Tumor protein 63 (p63) is a p53-family transcription factor important in epithelial development. The target here was its small SAM domain, and the site was a mostly helical surface, with adjoining loops, that mixed acidic, basic and hydrophobic side chains.

Target sequence: GSYPTDCSIVSFLARLGCSSCLDYFTTQGLTTIYQIEHYSMDDLASLKIPEQFRHAIWKGILDHRQLHEFSSPSHLLRTPSS

The starting binder was an antibody Fv: VH: EVQLQQSGPELVKPGASVKVSCKASGYTFTDYKIYWVKQNHGESLEWIAYIRTYRGVPFYNQKFQGKATVTLDKSSSTAFMHLNSLTSEDSAVYYCARRDNGIFFWGQGTLVTVSA VL: QAVVTQESALTTSPGETVTLTCRSSTGAVTKDNNANWVQEKPDHLFSGLIGVENNRAPGVPARFSGSLTGDKAVLTITGAQTEDEAIYFCALDYTDGTVFGGGTKLTVL

The two are predicted to dock like this:
């Protein structure tokens, strides 16, 4: 399989119905989902993302993490994390 | 209920190293950062580092770069802090803490005593 | 590096309202500093009290509140009680990390 061709924060937020939150990311120089894939829930609060959107964005990050693990070329060389 | 259980006290000689553990329970370990904090002589607090738990990505207070190394083991929900080349100035109580919406949830602390 | 400054000690009485302040050496404290408050009781018992957006930790009484007032962060205890006698730290986020204040010893007599 292939990765989604658009990994931009713009497309990420659009898929989540959270396009109004774009400026919270771009003012911090965040333009791709790979830049935020390791962010914690506390990091989303620190970005000042309105509370009503944090849950959806967090789920989006979790979904990205799952897709990354199955779609990554490294899945063929995967070892248990420790 | 959120719990952070730290390893027991350490009594060591100057020049030695210690590794403090912090086992998390009661929440999803990979959802939150783990902070490490030093309390000097029961008074001031200094932030040492935090580690983002999804891939073990650390961020250090510049003052502690070279002194402290933070790591984790996701399978055991445990964070670690290694302190090297210890001197008497490193004698302190060290805490791990999870932060959620700016609120710290603290471990019980680990006393490190460096004595000749 | 930034310095975060708090009163070293304050004394109040049961039932009184007391305010603790938290100042940044770099300028006004803003919401981007994520001001937060920690209570230390005897034997190194640390508890987070107030987080971002005046979010109280579970179990923290409503008499504790946080705000930004003028150029500083403020912790207000409305109707102090004897069990509120403790050391209170604020912490502020900066680009290069988090800095704790020196702590305020609150005595309730």
């Amino acid at each position: 399989g292939s990765y989604p061709t658009d990994c931009s924060i713009v497309s990420f937020l659009a898929r989540l119905g959270c396009s109004s939150c774009l400026d919270y990311f771009t003012t911090q120089g965040l333009t791709t989902i790979y830049q935020i894939e390791h962010y914690s829930m506390d990091d989303l609060a620190s970005l000042k993302i309105p509370e009503q959107f944090r849950h959806a964005i967090w789920k989006g990050i979790l979904d990205h993490r799952q897709l990354h693990e199955f779609s990554s070329p490294s899945h063929l060389l995967r070892t248990p994390s420790s | 209920e959120v719990q952070l259980q730290q390893s027991g006290p350490e009594l060591v000689k100057p020049g030695a190293s210690v590794k403090v553990s912090c086992k998390a329970s009661g929440y999803t370990f990979t959802d939150y950062k783990i902070y490490w904090v030093k309390q000097n002589h029961g008074e001031s607090l200094e932030w040492i580092a935090y580690i983002r738990t999804y891939r073990g990505v650390p961020f250090y207070n510049q003052k502690f770069q070279g002194k402290a190394t933070v790591t984790l083991d996701k399978s055991s929900s445990t964070a670690f802090m290694h302190l090297n080349s210890l001197t008497s100035e490193d004698s302190a109580v060290y805490y791990c803490a999870r932060r959620d919406n700016g609120i710290f949830f603290w471990g019980q602390g680990t006393l490190v005593t460096v004595s000749a | 590096q930034a310095v975060v400054t708090q009163e070293s000690a304050l004394t109040t009485s049961p039932g009184e309202t007391v305010t603790l302040t938290c100042r940044s050496s770099t300028g006004a404290v803003t919401k981007d500093n994520n001001a937060n408050w920690v209570q230390e009781k005897p034997d190194h018992l640390f508890s987070g009290l107030i987080g971002v957006e005046n979010n109280r930790a579970p179990g923290v009484p409503a008499r504790f509140s946080g705000s930004l007032t003028g150029d500083k962060a403020v912790l207000t205890i409305t109707g102090a009680q004897t069990e509120d006698e403790a050391i209170y730290f604020c912490a502020l986020d900066y680009t290069d990390g988090t800095v704790f204040g020196g702590g305020t010893k609150l005595t309730v007599l």

Residues are numbered sequentially along each chain, not by an antibody scheme, and binder residues are labelled heavy or light. All structures here were generated by a model, and all effects on binding were predicted from them rather than measured. Each round mutated the current lead, the best design so far, and was compared with it.

## Round 1: light N34L

Light N34L, in CDR-L1, was strongly favored by the calculation and became the current lead. The asparagine had hydrogen-bonded to target S46 and K48, whereas leucine rested against target A45 and S46. Nonpolar packing may suit this spot better than hydrogen bonds that must compete with water. Contacts also changed elsewhere: the heavy T30 backbone gained a hydrogen bond to target R65, while heavy D31 and light K31 lost backbone hydrogen bonds.

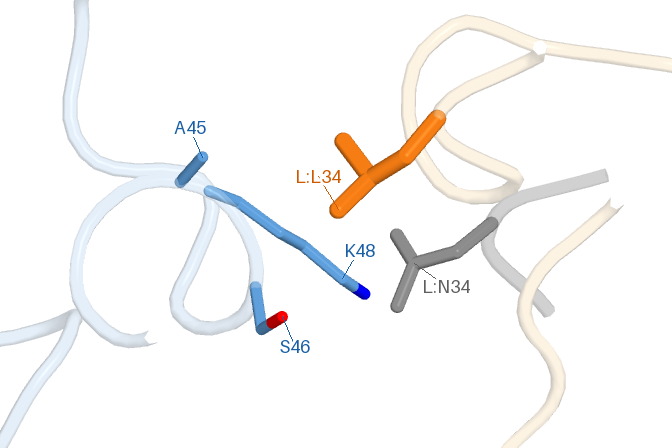
Light N34L beside target A45, S46 and K48, with the old side chain gray, the new one orange and target residues blue. Dashes in these pictures mark polar contacts in a single prediction; the text counts only contacts that most of the models share.

## Round 2: heavy R52L/light E53M

The pair heavy R52L/light E53M ranked far worse. In the lead, heavy R52 of CDR-H2 hydrogen-bonded to target H38, lay against Y39 and formed a salt bridge with D43, while light E53 of CDR-L2 paired with target R54. Neither nonpolar replacement can form a salt bridge, a plausible cause, but the model could not place the variant reliably.

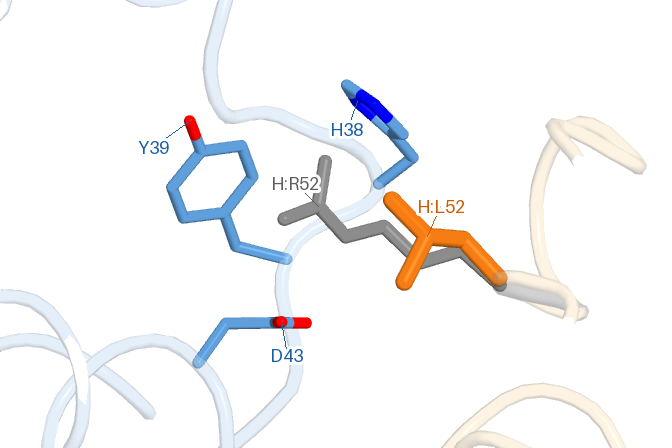
Heavy R52L near target H38, Y39 and D43, with the variant overlaid on the earlier design's pose.

## Round 3: heavy D31S/N101H

Predicted affinity was much lower with heavy D31S/N101H. In CDR-H1, serine kept the aspartate's contact with target W58 but lost its salt bridge to R65. In CDR-H3, histidine preserved both the packing against target M41 and the backbone hydrogen bond to D42. Light L34 also lost touch with target A45. The salt bridge was a likely suspect, though this round could not separate the mutations.

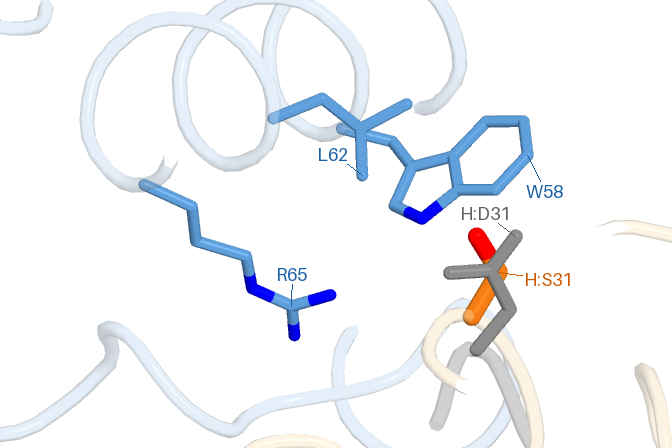
Heavy D31S with target W58, L62 and R65.

## Round 4: heavy D31S

Heavy D31S alone was strongly disfavored. Again the contact with target W58 survived and the salt bridge to R65 disappeared. This mutation was therefore enough for a large penalty, suggesting that the position needed a negative charge, which a hydroxyl cannot supply.

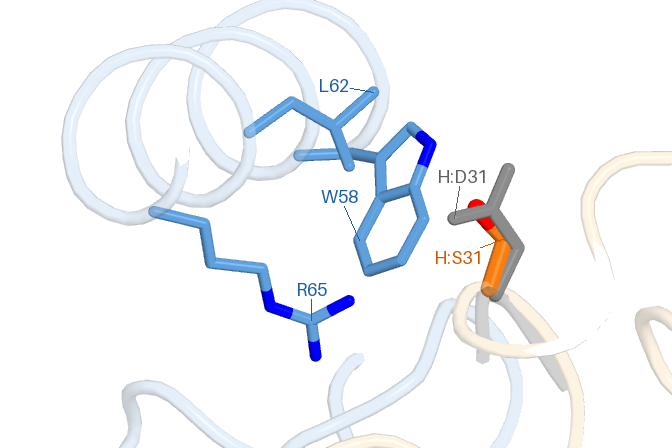
The single mutation heavy D31S near target W58, L62 and R65.

## Round 5: light V52I

Light V52I, in CDR-L2, was predicted to stabilize the complex and joined light N34L in the current lead. Valine had only grazed target R54, and the longer isoleucine brushed A45 as well. Heavy K33 meanwhile stopped packing against target D42. The extra carbon may have filled a little space, although such faint contacts explain the gain only weakly.

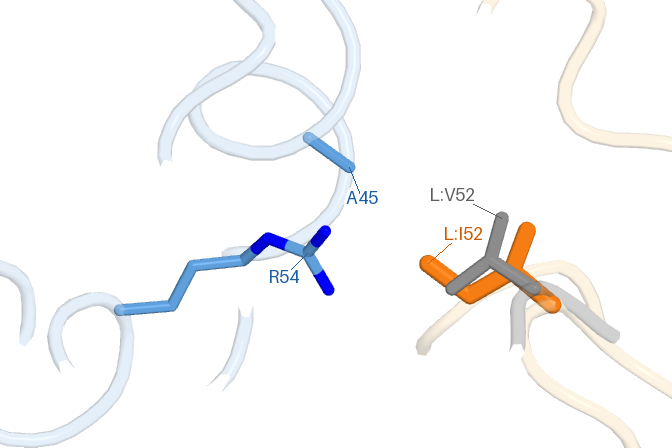
Light V52I beside target A45 and R54.

## Round 6: heavy V57I

Heavy V57I left predicted affinity essentially unchanged and was not kept. Both side chains leaned on target H38 from CDR-H2, so the added bulk apparently offered little. Nearby, heavy R55 lost its packing against target E37.

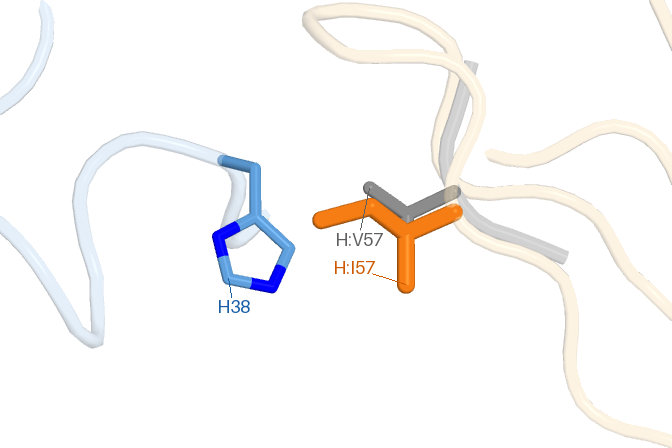
Heavy V57I next to target H38.

## Round 7: heavy R52K/light L34S

With heavy R52K/light L34S, the design was far less likely to bind, by the model. No dependable pose emerged, so only the old contacts offered clues. Lysine keeps the charge but lacks the broad, flat guanidinium of the arginine that engaged target H38, Y39 and D43. Serine offers little of the nonpolar surface that leucine placed on target A45. Either change, or both, could have been responsible.

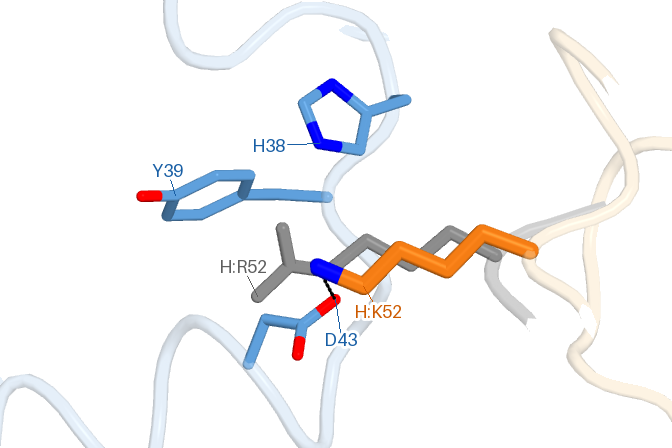
Heavy R52K with target H38, Y39 and D43.

## Round 8: heavy D100L

Heavy D100L was predicted to destabilize the complex greatly. This CDR-H3 aspartate had made only glancing contact with target D42, and leucine made no consistent contact at all. The contacts did not explain the penalty; perhaps the aspartate helped shape the loop for its neighbors.

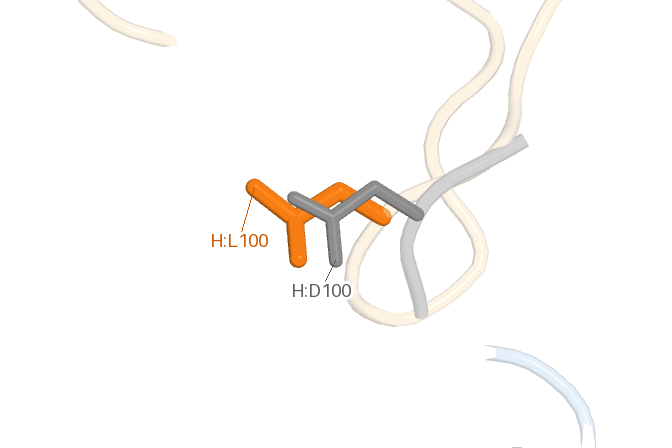
Heavy D100L, with the old binder overlaid on the new pose and no target residue close enough to draw.

## Round 9: light I52L

Light I52L ranked worse than the current lead. Leucine settled against target A45 but gave up the faint contact with R54. Heavy R55 lost its packing on target E37, and light E53 was no longer close to the like-charged target E51. These mixed changes gave no clear cause, though isoleucine's branching near the backbone may have fitted the loop better.

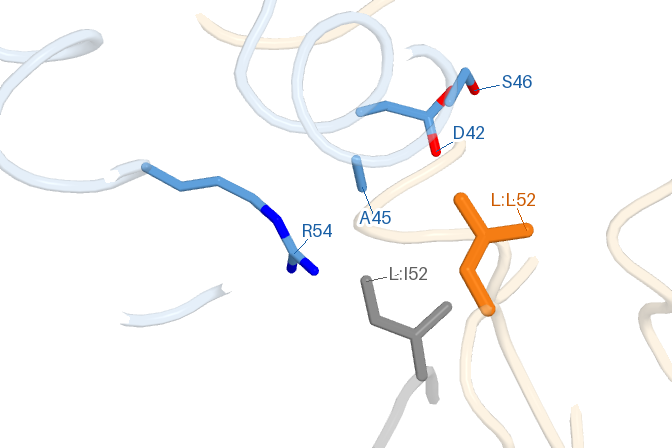
Light I52L among target D42, A45, S46 and R54.

## Round 10: heavy N101D

The calculation heavily disfavored heavy N101D. The backbone hydrogen bond to target D42 remained, and the new side chain touched M41, but it also brought a negative charge close to D42. Because aspartate and asparagine are nearly the same shape, repulsion was the likeliest explanation.

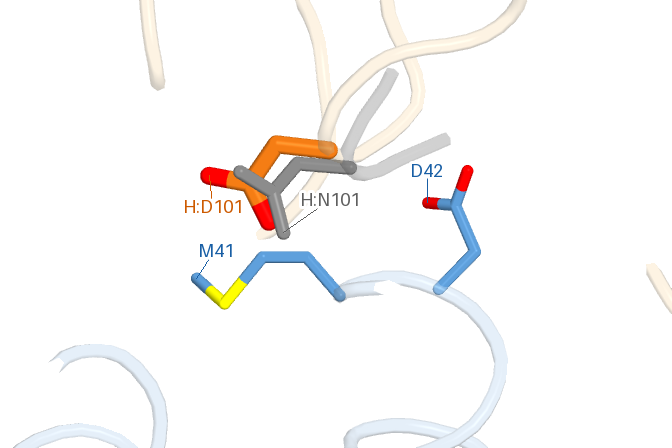
Heavy N101D beside target M41 and D42.

## Round 11: heavy T30D/R99F

Heavy T30D/R99F lowered predicted affinity sharply. Heavy position 30 lost its backbone hydrogen bond to target R65. Phenylalanine still lay against target D42 but could not reproduce the arginine's salt bridge, and the backbones of heavy N101 and G102 let go of D42 too. A new salt bridge from heavy K33 to that residue evidently did not compensate. The loosened CDR-H3 grip looked costly, but neither mutation was tested alone.

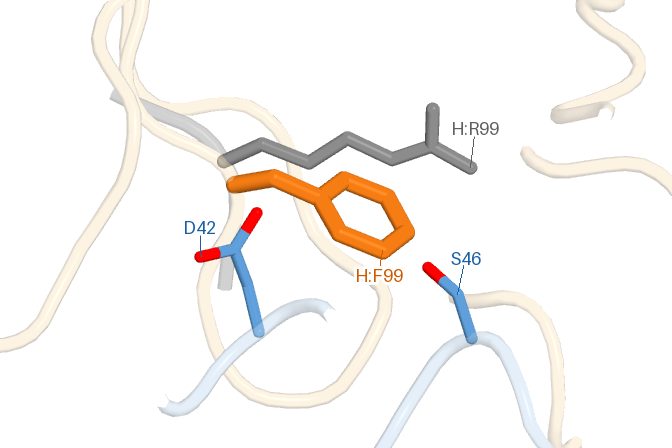
Heavy R99F near target D42 and S46, with the old binder overlaid on the new pose.

## Round 12: heavy N101W

Heavy N101W made binding much less likely, by the model. Asparagine had hydrogen-bonded through its backbone to target D42, whereas the tryptophan variant could not be positioned with confidence. The bulky ring may not have fitted where CDR-H3 approached the target so closely.

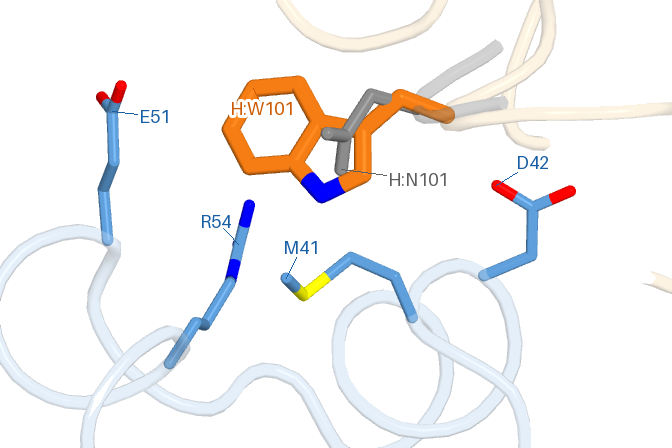
Heavy N101W with target M41, D42, E51 and R54.

## Round 13: heavy V57F/light L34E

Together, heavy V57F/light L34E ranked far below the current lead. Phenylalanine stayed against target H38, while glutamate traded leucine's contact with target A45 for a hydrogen bond to S46 and a salt bridge to K48. The pose shifted, and among other changes heavy T30 lost its hydrogen bond to target R65. The result fitted a nonpolar preference at light 34, though the larger ring at heavy 57 could also have been to blame.

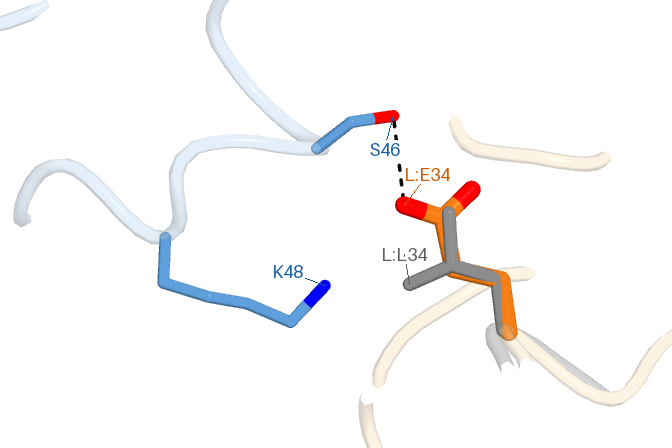
Light L34E near target S46 and K48, with the old binder overlaid on the new pose.

## Round 14: heavy T30S

Heavy T30S was disfavored by the calculation. Its backbone hydrogen bond to target R65 persisted, so the direct contact did not account for the drop. Heavy R55 lost its packing on target E37, but that had carried no evident cost in round 6. Threonine's branched side chain may have helped steady CDR-H1.

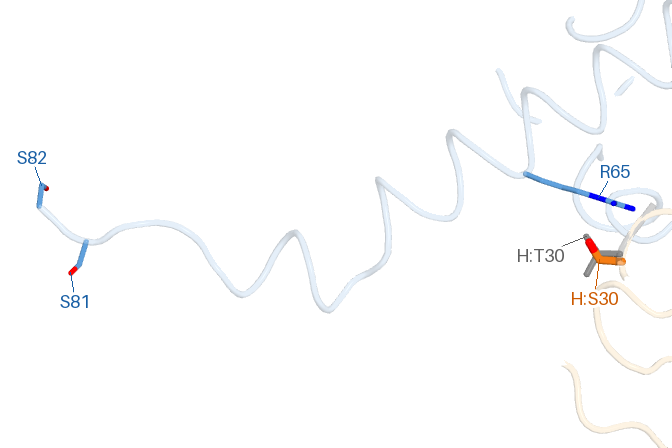
Heavy T30S with target R65, S81 and S82.

## Round 15: light D93L

Predicted affinity was lower with light D93L, in CDR-L3. Leucine turned a marginal contact with target S46 into real packing. Across the interface, however, heavy R52 lost its hydrogen bond to target H38, which heavy R55 now touched. That lost bond may have outweighed the local gain.

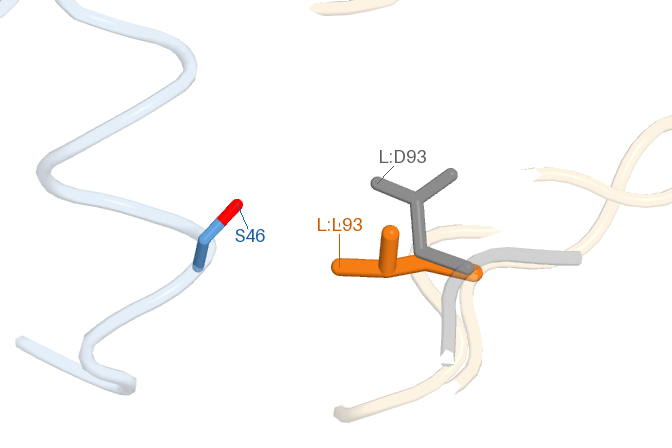
Light D93L next to target S46.

## Round 16: light E53M

On its own, light E53M was predicted to destabilize the complex severely. Glutamate had formed a salt bridge with target R54 despite sitting near the acidic E51, and methionine merely skimmed E51. The attraction was apparently worth more than relief from the repulsion. This mutation could have sufficed for the result of round 2, leaving the cost of heavy R52L unknown.

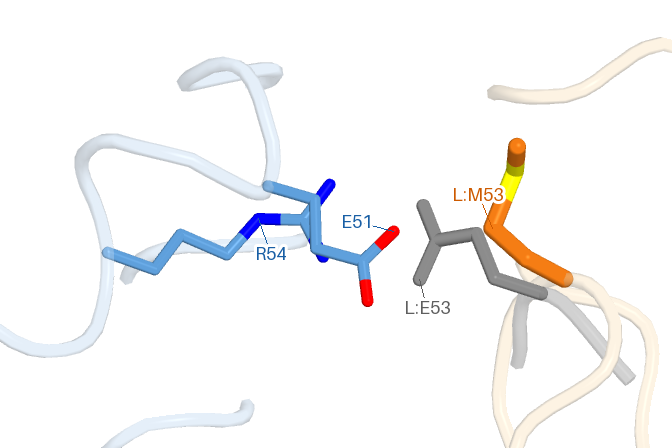
Light E53M beside target E51 and R54.

## Round 17: heavy K33R/P58L

Heavy K33R/P58L ranked better and became the current lead. In CDR-H1, arginine kept lysine's salt bridge to target D43 while adding packing against D42 and a hydrogen bond to S46. Heavy R55 also gained contact with target H38. Heavy position 58, in CDR-H2, had no lasting target contact before or after. Arginine's ability to reach several partners offered a plausible explanation, but removing the proline could also have helped by relaxing its loop.

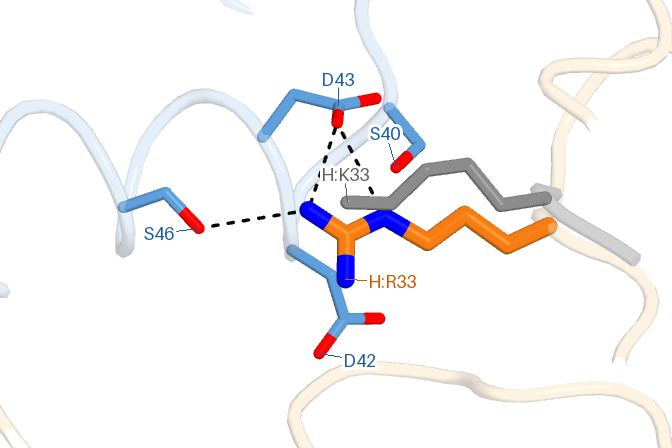
Heavy K33R among target S40, D42, D43 and S46.

## What the predictions favored

The best design carried light N34L/V52I and heavy K33R/P58L. It ranked far better than the start, and its interface was modelled with confidence.

Final sequence: VH: EVQLQQSGPELVKPGASVKVSCKASGYTFTDYRIYWVKQNHGESLEWIAYIRTYRGVLFYNQKFQGKATVTLDKSSSTAFMHLNSLTSEDSAVYYCARRDNGIFFWGQGTLVTVSA VL: QAVVTQESALTTSPGETVTLTCRSSTGAVTKDNLANWVQEKPDHLFSGLIGIENNRAPGVPARFSGSLTGDKAVLTITGAQTEDEAIYFCALDYTDGTVFGGGTKLTVL

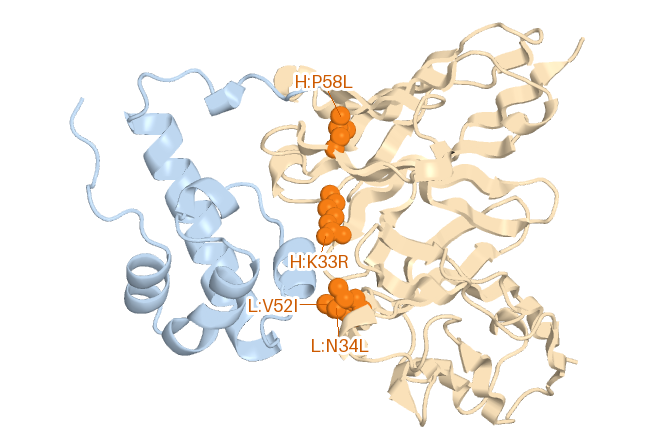
The final complex, with the target pale blue, the binder pale orange and side chains that differ from the start as orange spheres.

The predictions favored a binder that matched this target's charges. The acidic target pair D42 and D43 was met by arginines at heavy 33, 52 and 99, with backbone hydrogen bonds from heavy N101 and G102, although those arginine positions were only ever mutated alongside another. The basic target residues R65 and R54 called for acidic partners at heavy 31 and light 53, where single neutral replacements carried large penalties.

Near target A45, the calculation preferred aliphatic side chains of particular shapes: leucine at light 34 and isoleucine at light 52. Against target H38, valine and isoleucine served about equally at heavy 57. The predictions argued against negative charge or a very bulky ring at heavy 101, and against trimming heavy T30 to serine. They also disfavored leucine in place of heavy D100 or light D93, so even residues with little direct contact were not free to change.